The site on this target, a bacterial response regulatory domain-containing protein, poses a mixed chemical problem. Leucine and isoleucine side chains line an exposed helix, with acidic residues close by, so a binder has to cover a nonpolar patch while accommodating carboxylates at its edges. All structures and outcomes described here come from computation, not from measurement.

Target sequence: MDKKQKTVMIVEDDLILNLLYESYLEKLGYGAEGELVYGKTAIEIAKRIKPDLILMDISLEGEMDGIDAMLEIRKFSDVPVIYITGNSDPYHVERAKETNYLDYLVKPIEFDVLKESLVKNFEKL

Starting design, a 63-residue minibinder: PSEEEERRRRYNEEIEELTEVVFPKFKKRLREYRRRNGEEPEDDEEEDNRIRRFIRRRLRELL

The binder meets the site with two helices. Every substitution is made in the binder and judged against the reference, which is the best design so far and initially the starting one.

## Trial 1: F26Y+L62H

In the binder's first helix, F26 lies against target L15, I16 and L19. In the second, L62 contacts target I16 and L17. With F26Y+L62H, predicted affinity rises, and the variant becomes the reference. Y26 keeps all three contacts, while H62 leaves I16, stays on L17 and hydrogen-bonds to target D14. Binder R29 loses a hydrogen bond to target N18. A polar ring plausibly suits the acidic border, but the two substitutions cannot be credited separately.

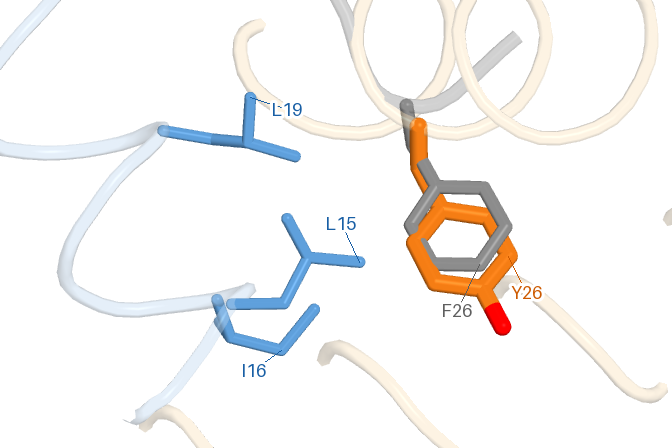
F26Y beside target L15, I16 and L19, with the old side chain gray, the new one orange and target residues blue. Here and below, any dashes link polar atoms that lie close in one sampled model; the text goes by what most predictions agree on, which may be fewer bonds.

## Trial 2: Y26G+F54M

Y26 covers target L15, I16 and L19, and F54, in the second helix, rests on I16. Replacing both rings makes predicted affinity fall sharply. G26 only grazes L15 and L19, and M54 scarcely reaches I16. Binder R29 regains its bond to target N18, but the H62 bond to target D14 and the K25 contact with target S23 disappear. Uncovering the nonpolar patch is the likely cost, perhaps compounded by glycine's poor helix propensity, though neither substitution is isolated.

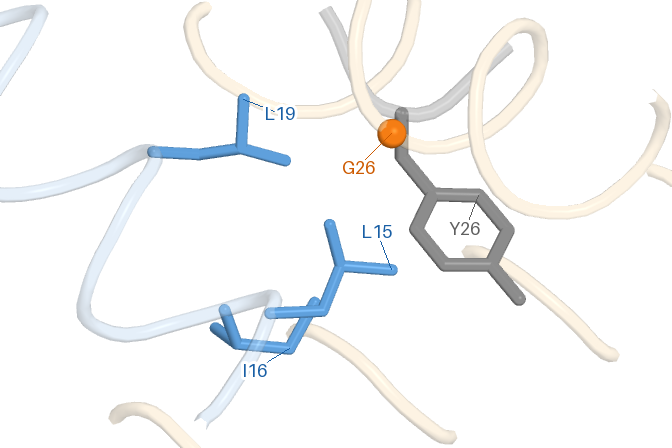
Y26G with target L15, I16 and L19.

## Trial 3: R29E+H62N

First-helix R29 contacts target L19 and forms a salt bridge with target E22, while H62 engages target D14 and L17. Predicted affinity falls for this pair. E29 touches only L15, and N62 only L17. A carboxylate near E22 may be repelled, and asparagine gives up the D14 bond with nothing in exchange. Either could be responsible.

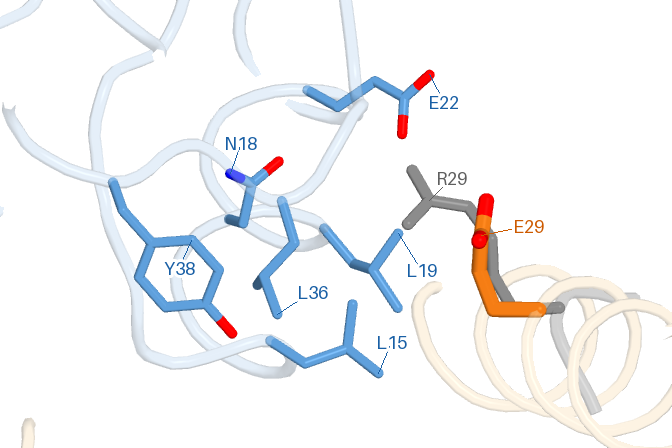
R29E with target L15, N18, L19, E22, L36 and Y38.

## Trial 4: Y26M

The ring of Y26 spans target L15, I16 and L19. Methionine in its place lowers predicted affinity. M26 retains L15 and L19 but misses I16, suggesting that a slender, flexible chain covers this patch less well than a flat ring.

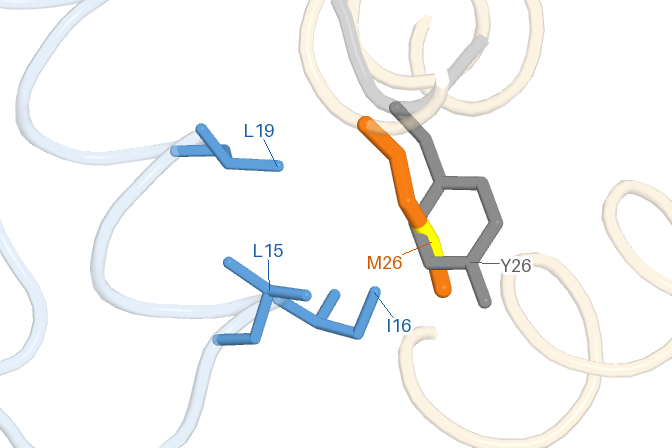
Y26M with target L15, I16 and L19.

## Trial 5: I55K

I55, in the second helix, leans on target I16. On substitution with lysine, predicted affinity falls. K55 finds no stable partner, and the binder shifts. Its E14 now reaches target L20 and Y24, and its E17 target S23, but Y26 leaves target L19 and K25 loses target E22 and S23. A charge beside the nonpolar patch probably disfavors the original placement.

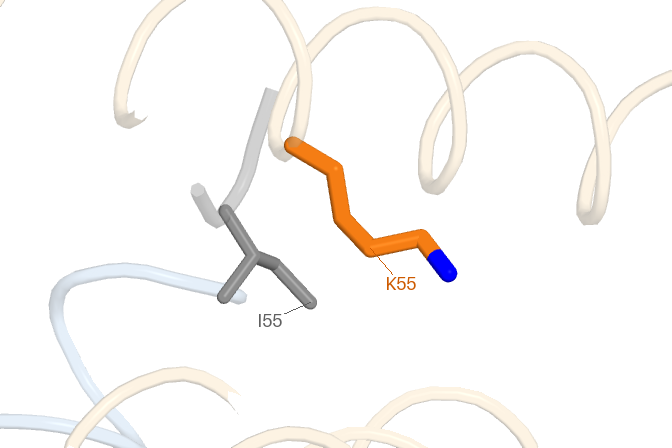
I55K, with the old binder superimposed on the new pose and no target residue near enough to draw.

## Trial 6: Y26W

Tryptophan brings a larger ring to the spot where Y26 meets target L15, I16 and L19. The result is a steep fall in predicted affinity. W26 touches the same three residues, so the contacts do not explain the loss. The indole may be too bulky to sit comfortably.

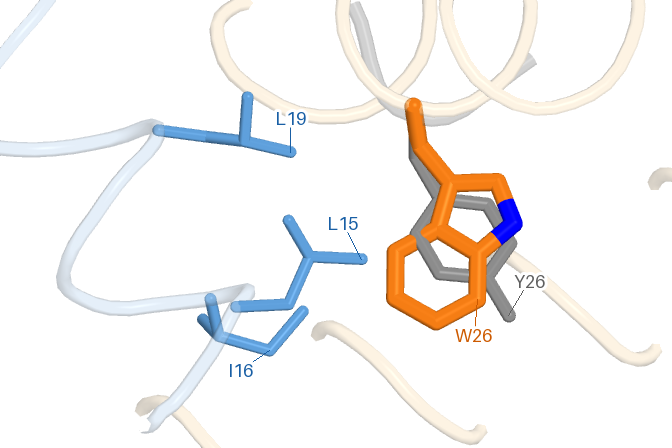
Y26W with target L15, I16 and L19.

## Trial 7: R29I

R29 lies along target L19 and pairs with target E22. Predicted affinity is essentially unchanged by isoleucine, and the reference keeps arginine. I29 forfeits the salt bridge but contacts both L15 and L19. Nonpolar packing can apparently stand in for the ion pair, so the loss of that bridge alone is unlikely to explain trial 3.

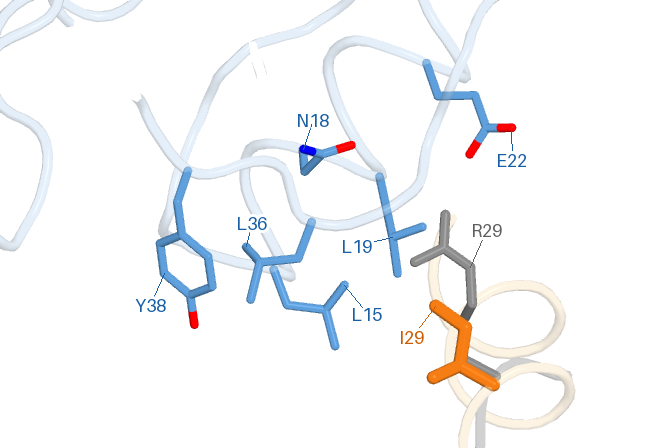
R29I with target L15, N18, L19, E22, L36 and Y38.

## Trial 8: L18I

Binder L18, in the first helix, rests on target L20. Exchanging it for its isomer lowers predicted affinity. I18 still contacts L20, leaving no obvious cause, although branching next to the backbone may fit this helical position poorly.

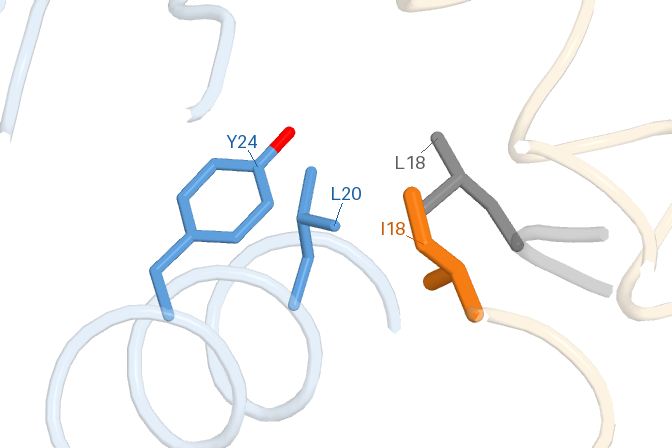
L18I with target L20 and Y24.

## Trial 9: R58F

From the second helix, R58 forms a salt bridge with target D14 and lies against target I16. With phenylalanine, predicted affinity falls heavily. F58 touches D14, I16 and L17, but cannot pair with the carboxylate, and binder H62 loses its D14 hydrogen bond and its L17 contact. The ring seems to deprive D14 of both polar partners while crowding the histidine.

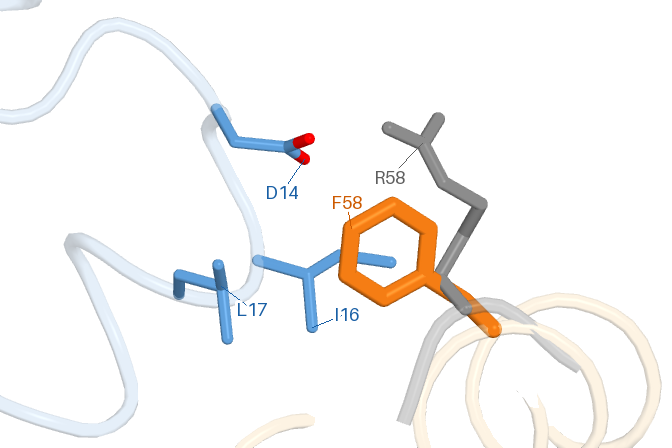
R58F with target D14, I16 and L17.

## Trial 10: V21A

V21, in the first helix, only brushes target S23. Predicted affinity rises with alanine, and V21A joins the reference. A21 is just as marginal to the interface, so the contacts offer no explanation. Alanine's stronger preference for helices may steady the segment that carries binder V22 and Y26.

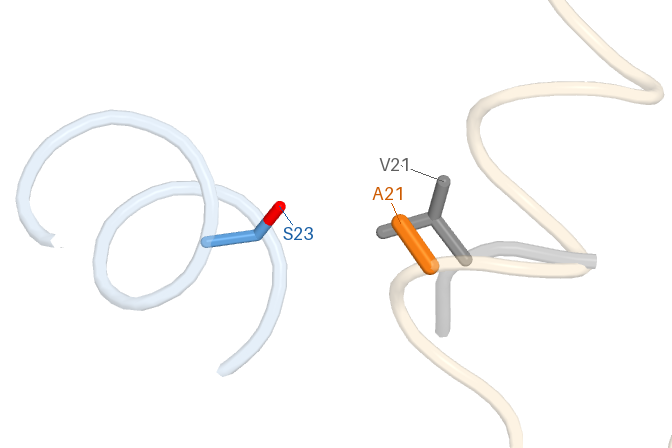
V21A with target S23.

## Trial 11: R58I

Isoleucine replaces R58, removing the side chain that pairs with target D14 and contacts target I16. Predicted affinity falls. I58 keeps the I16 contact, and binder I55 also settles against I16, while binder L63 leaves target L20. Both nonpolar replacements at position 58 lose the salt bridge and fare worse, which suggests that this charge pair matters.

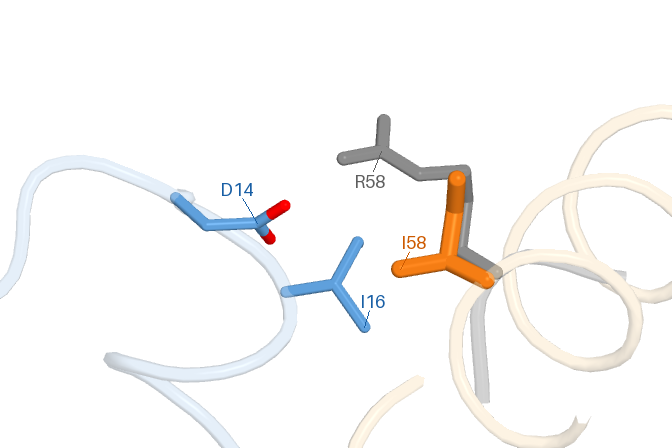
R58I with target D14 and I16.

## Trial 12: K25L

First-helix K25 contacts target L19, E22 and S23 and forms salt bridges with target E22 and E26. Leucine raises predicted affinity, so K25L is carried forward. L25 sits against E22 and S23, with both bridges gone. Exposed ion pairs often contribute little because water competes for them, and a less flexible, helix-favoring side chain may serve better here.

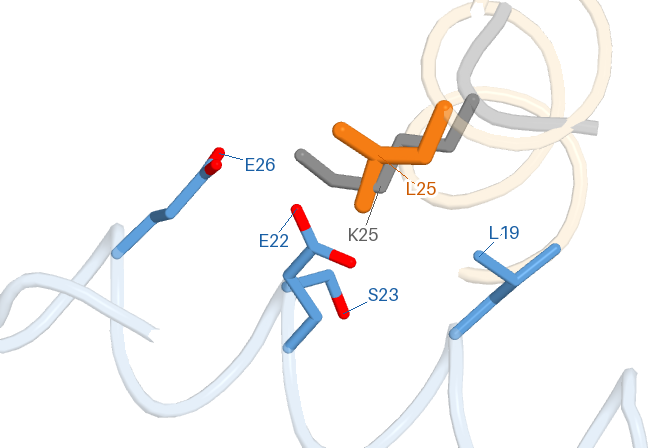
K25L with target L19, E22, S23 and E26.

## Trial 13: Y11H

Y11, early in the first helix, has no persistent contact with the target. Histidine leaves predicted affinity about level and is not adopted. H11 likewise makes no lasting contact, consistent with a position outside the interface.

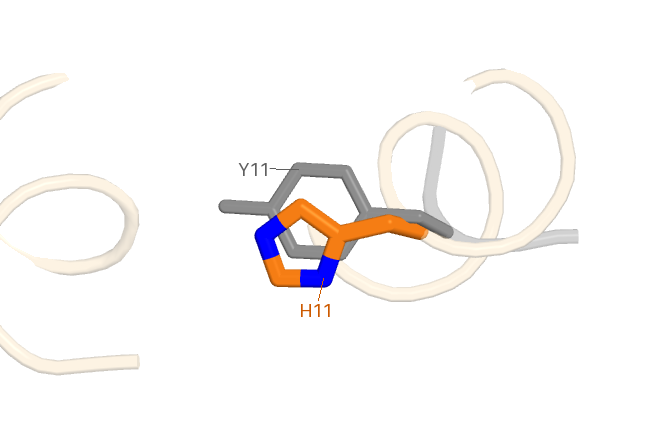
Y11H, with no target residue near enough to draw.

## Trial 14: L18F

Phenylalanine is placed where binder L18 meets target L20. A large fall in predicted affinity follows. F18 keeps L20 and also reaches target Y24, so the added contact brings no net benefit. The rigid ring may need more room than this position allows.

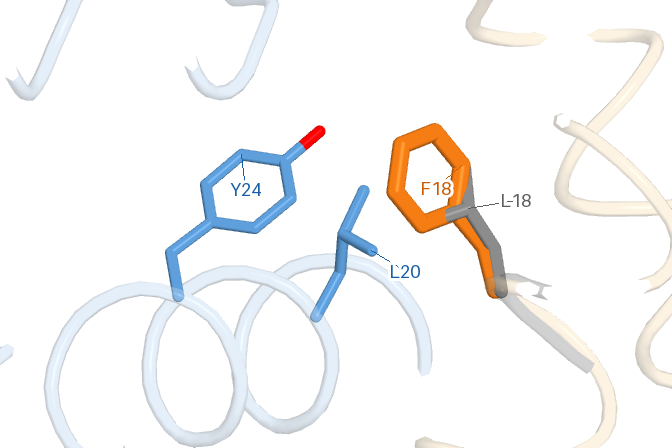
L18F with target L20 and Y24.

## Trial 15: V22E+L25H

Binder V22, in the first helix, sits on target L19 and L20, and L25 contacts target E22 and S23. Predicted affinity falls drastically with the two substitutions. The complex can no longer be modelled with confidence, so new contacts cannot be assigned. Pressing a carboxylate against two leucines is a plausible cause, but the histidine may also contribute.

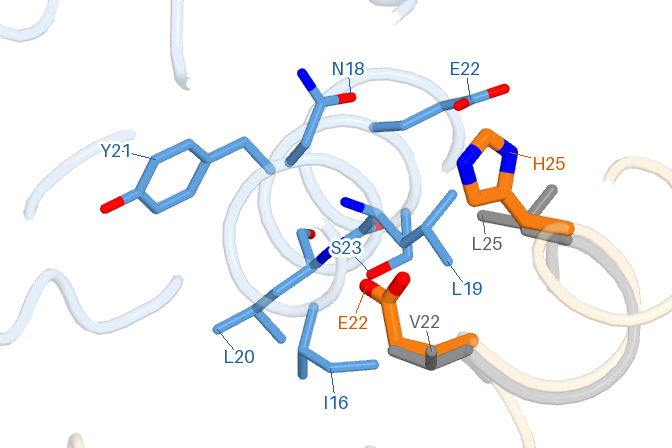
V22E+L25H, superimposed on the earlier design's pose, with target I16, N18, L19, L20, Y21, E22 and S23.

## Trial 16: L18N

Binder L18, whose partner is target L20, is changed to asparagine. Predicted affinity rises, and the substitution enters the reference. Binder N18 still contacts L20, and the only new feature is a presumably unfavorable approach of binder E14 to target E110. The contacts therefore do not account for the gain. Given the isoleucine and phenylalanine results, a compact polar side chain may simply fit best.

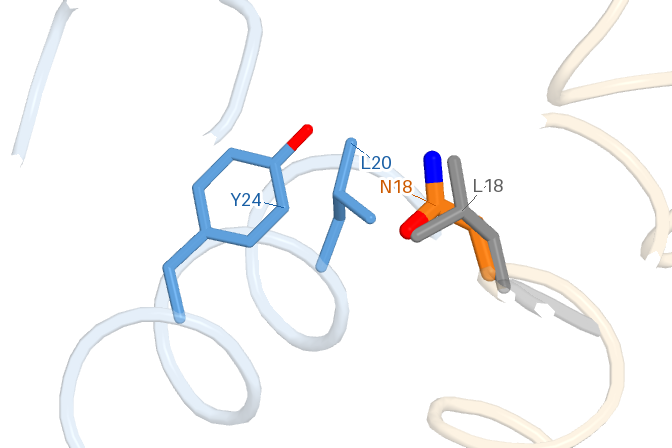
L18N with target L20 and Y24.

## Trial 17: H62Y

H62 hydrogen-bonds to target D14 and contacts target L17. With tyrosine, predicted affinity holds roughly steady, and histidine is retained. Y62 leaves D14 and lies against target L17, L20, Y21, K107 and P108, hydrogen-bonding to Y21 and to the backbone of I109. These new interactions appear to balance what is lost at D14.

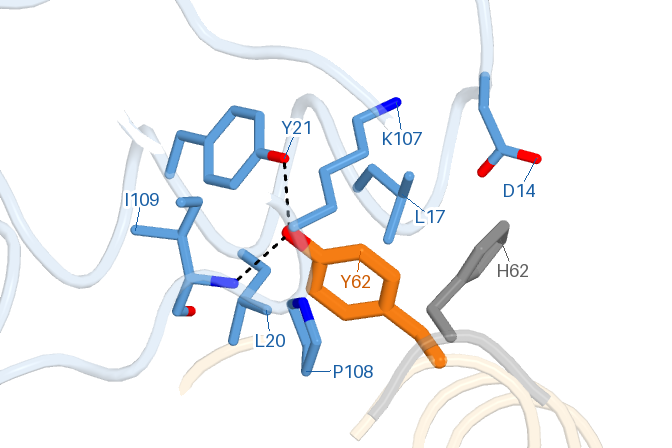
H62Y with target D14, L17, L20, Y21, K107, P108 and I109.

## What the predictions favor

The best design is the reference from trial 16, which carries L18N+V21A+K25L+F26Y+L62H. Its interface is modelled with confidence, and its predicted affinity is far above that of the starting design.

Final sequence: PSEEEERRRRYNEEIEENTEAVFPLYKKRLREYRRRNGEEPEDDEEEDNRIRRFIRRRLREHL

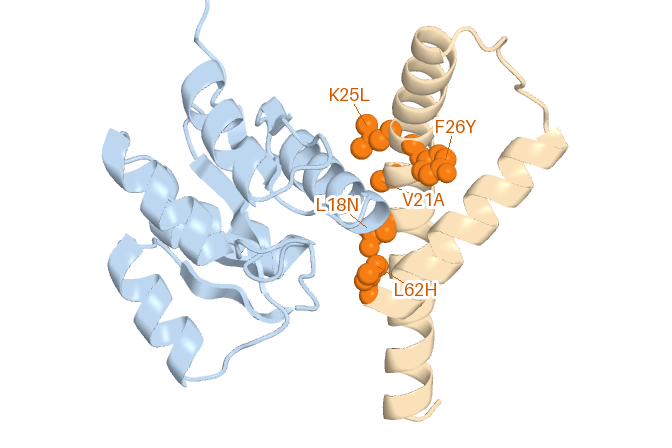
The whole final complex, with the target pale blue, the binder pale orange and side chains that differ from the start as orange spheres.

The predictions favor a closely fitted nonpolar cover over target L15, I16, L19 and L20, supplied by binder V22, Y26, F54, L59 and L63. Position 26 does best with a single aromatic ring, since methionine is poorer and tryptophan much poorer. Charges are best kept from binder position 55 and probably from 22, although the latter was changed only as part of a pair.

At the acidic border, the preference depends on the partner. Target D14 is best served by arginine at binder position 58, with histidine at 62 alongside, though tyrosine at 62 does about as well through different contacts. Target E22 and E26 appear not to need salt bridges. Leucine outperforms lysine at binder position 25, and position 29 accepts arginine or isoleucine, while glutamate there is suspect.

Toward the edge of the interface, the predictions favor small side chains, namely alanine at binder position 21 and asparagine at 18. Extra bulk is best avoided at positions 18 and 26, where larger rings keep or add contacts yet sharply lower predicted affinity.